Researcher: The target is dihydroneopterin aldolase from Streptococcus pyogenes serotype M3: MDKIVLEGCRFYGYHGAFKEEQTLGQIFLVDLELSVDLQAASLSDQLTDTVHYGIVFDSVRQLVEGGKFILIERLAGAICEQLFNEFPPIEAIKVAIKKENPPIAGHYKAVGIELERQR

The starting nanobody, numbered sequentially along its chain, is: QVQLQESGGGLVQPGGSLRLSCAASGFEEGVVSESWVRQAPGEGREWVSAIHPKYGWVYYADSVKGRFTIARDNVKNTLYLLMDSLKSDDTAVYYCARNVRNRGFPGSEKIWGQGTQVTVSS

Modelled complex:
Amino acid sequence: MDKIVLEGCRFYGYHGAFKEEQTLGQIFLVDLELSVDLQAASLSDQLTDTVHYGIVFDSVRQLVEGGKFILIERLAGAICEQLFNEFPPIEAIKVAIKKENPPIAGHYKAVGIELERQR
Amino acid sequence: QVQLQESGGGLVQPGGSLRLSCAASGFEEGVVSESWVRQAPGEGREWVSAIHPKYGWVYYADSVKGRFTIARDNVKNTLYLLMDSLKSDDTAVYYCARNVRNRGFPGSEKIWGQGTQVTVSS
Repeated sequence: MDKIVLEGCRFYGYHGAFKEEQTLGQIFLVDLELSVDLQAASLSDQLTDTVHYGIVFDSVRQLVEGGKFILIERLAGAICEQLFNEFPPIEAIKVAIKKENPPIAGHYKAVGIELERQR
Repeated sequence: QVQLQESGGGLVQPGGSLRLSCAASGFEEGVVSESWVRQAPGEGREWVSAIHPKYGWVYYADSVKGRFTIARDNVKNTLYLLMDSLKSDDTAVYYCARNVRNRGFPGSEKIWGQGTQVTVSS
């Protein structure tokens, strides 16, 4: 299945179960893979035959920057729900959300989740 | 709260044309996107077309590309679906829908119209 990719999106948000996360916030890394049939666009060179990833980016930004979820799993679910509602051509979504600096003792580059939804 | 009312459906012969309208009334904050969805007897809802007012991007299902045109009249706050070269397979109840910004918190909600019947038969 063909895919549209948004990789390395960075947003400042207040999601998390810890009080520090909810009050101080942090950067959330978001990666998206959108399953969309791209055959028509690849032949026509017409924007109307694909999904505009700039509009997708703005939609995701609104949720991550404006929302306040306890679980990033819930945030990922909300992202999928909103994108399915706004962009009919999307057939499936794979989303990864990561925190680089959660209040968890230890050494790691990031912690997060990856989930996938079908329409 | 905004309310949507479709009109313009009816009985038409194959090859004919119809124009559906979706008039919006009531108060709304911001429109994120608008769409037409149809449901044939005994089937699930099928997406037909959508428009995103920001940048004016439009999308069409493969089954209607080249035959249907979505358009918006901002003055009348009305969405249109111009249907040409109608086929029996286009017989369905056609619904308009809007995604509008949630009141007081992030995200959007979908609002549906009542539907209008389109019947294509000889």

Modeller: The structures are computed, and every effect on binding is a prediction drawn from them rather than a measurement.

Researcher: Binder Trp57 in CDR2 rests against target Leu47, His52 and Ile55, while Asn102 in CDR3 has no steady partner. How do W57Y and N102R alter recognition?

Modeller: Predicted recognition is about unchanged, so neither edit is kept. Tyr57 retains those contacts and hydrogen-bonds to the target's Leu47 backbone, while Arg102 stays free. Either aromatic ring seems to suit this patch.

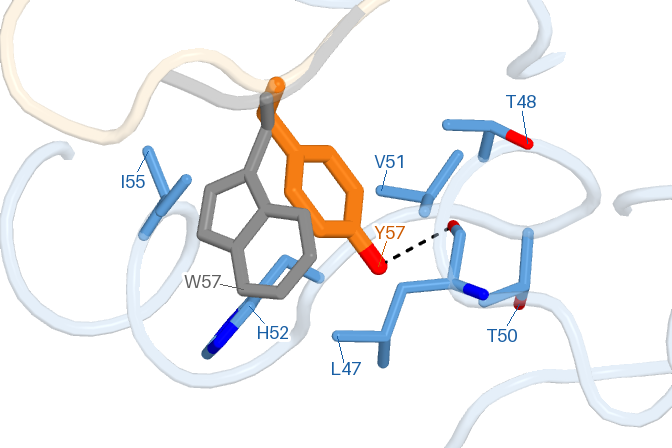
W57Y near target Leu47, His52 and Ile55, with the old side chain gray, the new one orange and target residues blue. Only one of the repeated predictions is pictured each time, with dashes for its possible hydrogen bonds; some don't hold up in repeat predictions, and the text doesn't count them.

Researcher: In CDR2, Val58 grazes target Thr48 and Tyr59 lies against target Pro89. V58T with Y59T: gain, loss, or wash?

Modeller: A predicted loss, so the current lead stays. The mutant cannot be placed reliably on the target. Losing a ring against proline may matter, but no contacts confirm that.

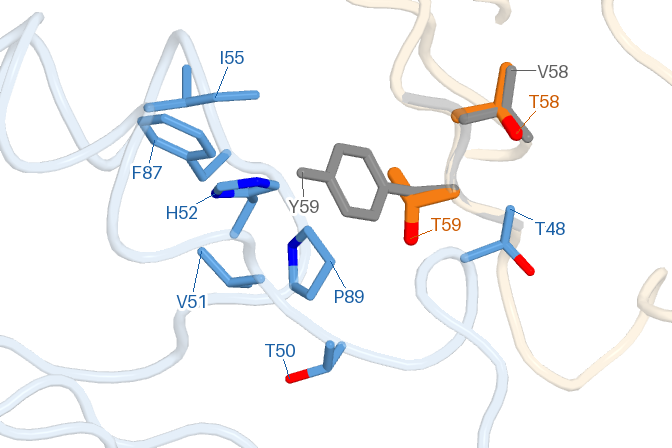
V58T and Y59T, with target residues including Thr48 and Pro89.

Researcher: Ser33 in CDR1 brushes target Glu86, binder Trp57 covers its patch, and the backbone of Gly107 in CDR3 hydrogen-bonds to target Gln62. Predict the consequence of S33Q, W57Y and G107P for engagement.

Modeller: Stronger engagement is expected, and this becomes the current lead. Gln33 hydrogen-bonds to the target backbone at Asn85 and Glu86, and Tyr57 at Leu47 and Thr50. Pro107 settles against Ala78, Glu81 and Gln82 on a target helix. Glutamine's reach and proline's rigidity may both help, though no edit can be credited alone.

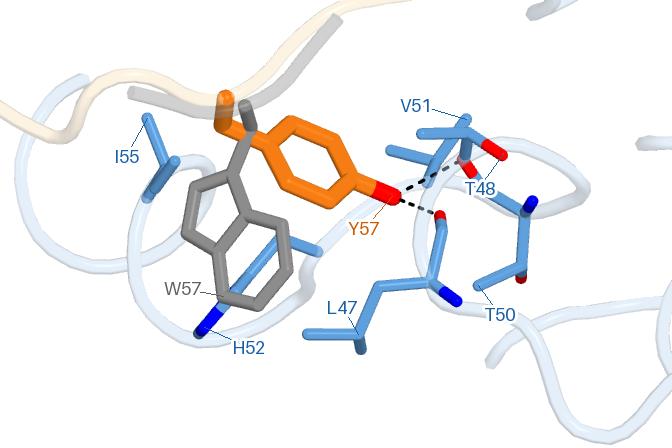
W57Y beside target Leu47, Thr50, His52 and Ile55.

Researcher: Binder Tyr57 makes those backbone bonds, while binder Arg101 touches target Ser59 and Gln62 and forms a salt bridge with target Glu86. Would Y57Q with R101L bind weaker than the current lead, or stronger?

Modeller: Weaker, by prediction, so both are dropped. Gln57 keeps the bond to target Leu47 but packs only against target Ile55, and Leu101 merely skims target Gln82. The missing ring, the missing salt bridge or both could be responsible.

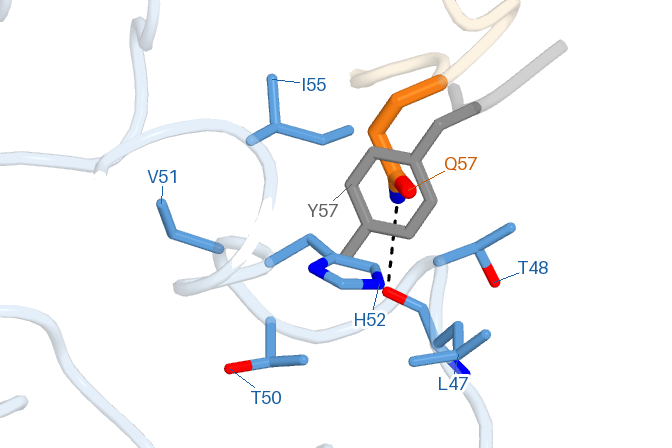
Y57Q beside target Leu47, His52 and Ile55.

Researcher: Binder Glu29 and Arg103 lack steady contacts, and binder Asn102 just reaches target Gln62. How do E29L, N102R and R103K alter recognition?

Modeller: Modelled recognition worsens, and the current lead stands. None of the new side chains engages, yet the binder shifts, losing its Gln33 bond to target Asn85 while gaining contacts elsewhere. The contacts do not explain why it moves.

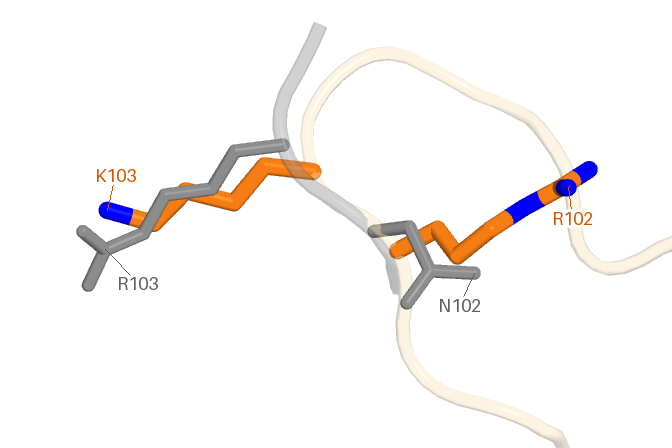
N102R and R103K, with no target residue close enough to draw.

Researcher: Binder Tyr59 touches target Val51, Phe87 and Pro89, and binder Arg101 pairs with target Glu86. Quick check on Y59I with R101L: gain, loss, or wash?

Modeller: A predicted wash, so neither is adopted. Ile59 meets target Thr48 and Pro89, suggesting another sizeable hydrophobic group can serve here. Leu101 again gives up the salt bridge, which hints that Y57Q drove the earlier loss.

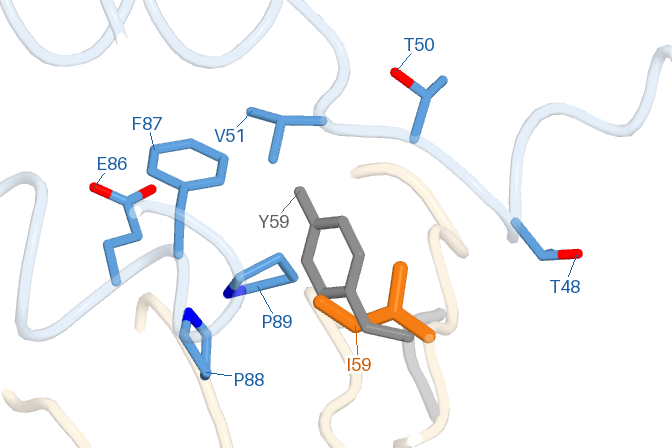
Y59I near target Thr48, Val51, Phe87 and Pro89.

Researcher: Ala50 in CDR2 sits against target Pro88, and Ser108 in CDR3 hydrogen-bonds to target Gln82 and Glu86. What do A50I and S108Y mean for engagement?

Modeller: Weaker engagement is predicted, so the current lead remains. Ile50 still meets target Pro88. Tyr108 leans on target Gln82 but trades both bonds for one to target Asn85. Extra bulk at either position may disturb the fit.

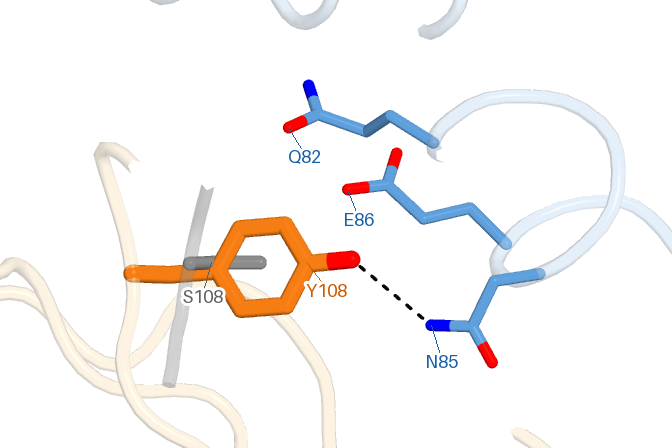
S108Y near target Gln82, Asn85 and Glu86, with the old binder laid onto the new pose.

Researcher: Binder Glu28 has no steady partner, while binder Gln33 bonds to the target's Asn85 and Glu86 backbone. Would E28T with Q33G bind weaker or stronger?

Modeller: Far weaker, in the prediction, and both are discarded. No dependable pose emerges. Glycine has no side chain to make those bonds and may also loosen CDR1.

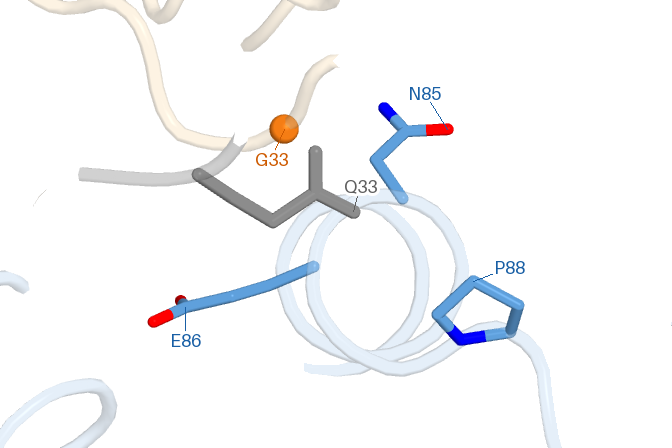
Q33G with target Asn85, Glu86 and Pro88.

Researcher: The binder's own His52 touches target Ile55, Glu86 and Phe87 and bonds to that glutamate's backbone. Binder Arg103 is unengaged. How do H52Y and R103K alter recognition?

Modeller: Predicted recognition improves slightly, making this the current lead. Tyr52 keeps the backbone bond and rests against target Ile55 and Phe87, while Lys103 stays free. The larger ring may suit those hydrophobic neighbours, though its effect is not isolated.

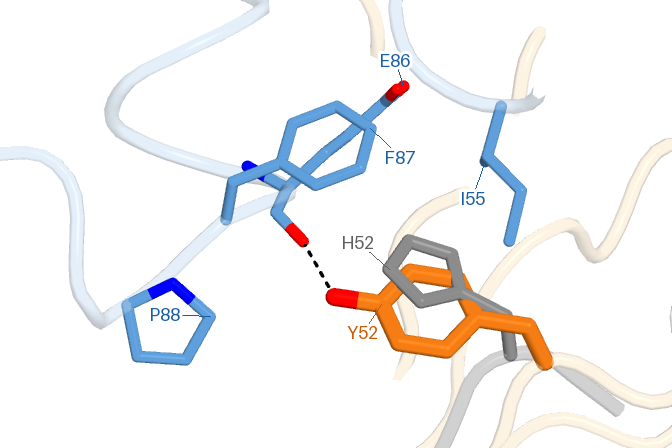
H52Y beside target Ile55, Glu86 and Phe87.

Researcher: Binder Gln33 now bonds only to the target's Glu86 backbone, binder Ser108 bonds to target Gln82 and Glu86, and binder Lys103 is free. Q33V, K103R and S108T: gain, loss, or wash?

Modeller: A computed loss, so none is kept. Thr108 preserves both bonds and Arg103 finds no partner. Val33 touches target Glu86, but its side chain cannot hydrogen-bond, which is a plausible cause.

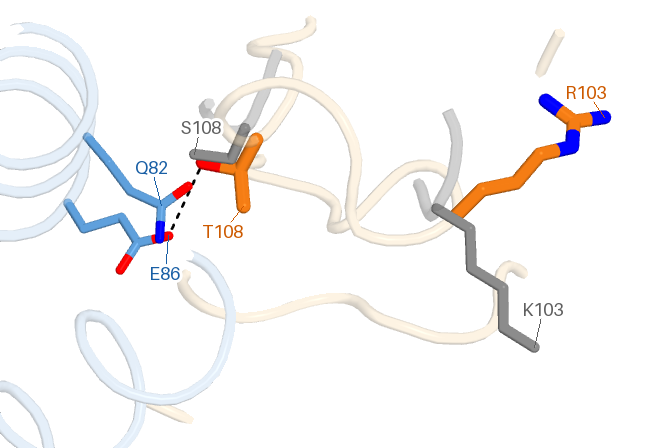
S108T and K103R, with target Gln82 and Glu86.

Researcher: Binder Val58 grazes target Thr48, while Asn102 and Phe105 in CDR3 make no lasting contact. Predict engagement after V58I, N102R and F105V.

Modeller: Little change is expected, and the current lead stays. Ile58 still only brushes target Thr48 and the other two remain unengaged, so these side chains probably contribute little.

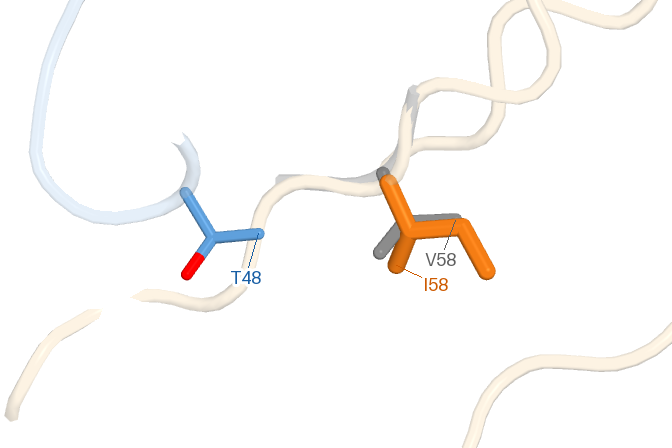
V58I beside target Thr48.

Researcher: Neither Glu28 nor Glu34 in CDR1 holds the target steadily. Would E28T with E34M bind weaker or stronger?

Modeller: Roughly equal, by prediction, so neither carries forward. Thr28 and Met34 also lack partners. With E28T tolerated here, Q33G looks the likelier cause of the earlier large loss.

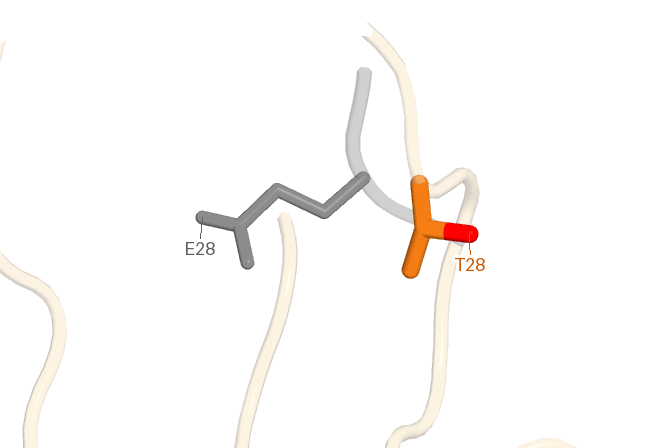
E28T, with no target residue near enough to show.

Researcher: Val31 in CDR1 has no stable contact, and binder Val58 skims target Thr48. How do V31I and V58T alter recognition?

Modeller: Modelled recognition is essentially unchanged, as is the current lead. Ile31 stays free and Thr58 keeps the same faint contact. That points to Y59T as the trouble in the earlier V58T mutant, although the background differs.

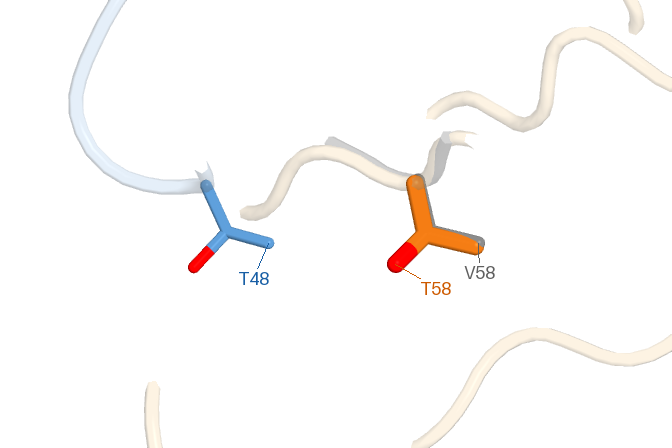
V58T beside target Thr48.

Researcher: Binder Glu29 and Phe105 both lack steady contacts. E29I with F105R: gain, loss, or wash?

Modeller: A predicted gain, and both join the current lead. Neither new residue engages steadily, so direct contacts do not explain it. Elsewhere, binder Lys54 gains a salt bridge to target Asp58, but that also appears in losing mutants. Altered loop shape or a more positive net charge might contribute.

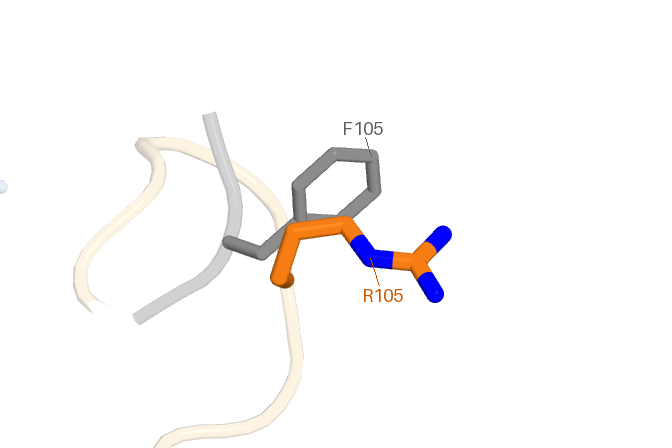
F105R, with no target residue within drawing range.

Researcher: Which design comes out best overall?

Modeller: The one carrying E29I, S33Q, H52Y, W57Y, R103K, F105R and G107P: QVQLQESGGGLVQPGGSLRLSCAASGFEIGVVQESWVRQAPGEGREWVSAIYPKYGYVYYADSVKGRFTIARDNVKNTLYLLMDSLKSDDTAVYYCARNVRNKGRPPSEKIWGQGTQVTVSS

It is predicted to be far better than the start, with moderate confidence in its interface.

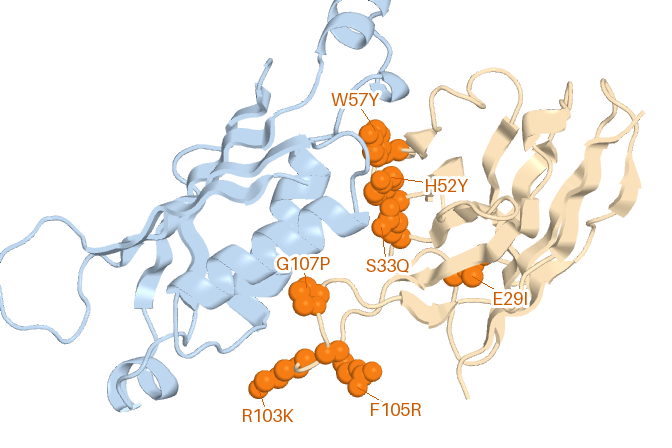
The final complex, with the target pale blue, the binder pale orange and side chains that differ from the start as orange spheres.

Researcher: What does this target want from a binder?

Modeller: The predictions favor side chains that pack against the target while hydrogen-bonding to its backbone. That means glutamine at binder position 33, reaching target Glu86, and tyrosines at binder positions 52 and 57, around target Ile55. They also favor a sizeable hydrophobic group at binder position 59 against target Pro89. In CDR3, the preferred design sets Pro107 and a small, polar Ser108 against a target helix, while Arg101's salt bridge appears dispensable.

Since edits come in groups, the cautions are inferences: in the binder, avoid glycine or valine at 33, glutamine at 57, threonine at 59, and enlarging 50 and 108 together.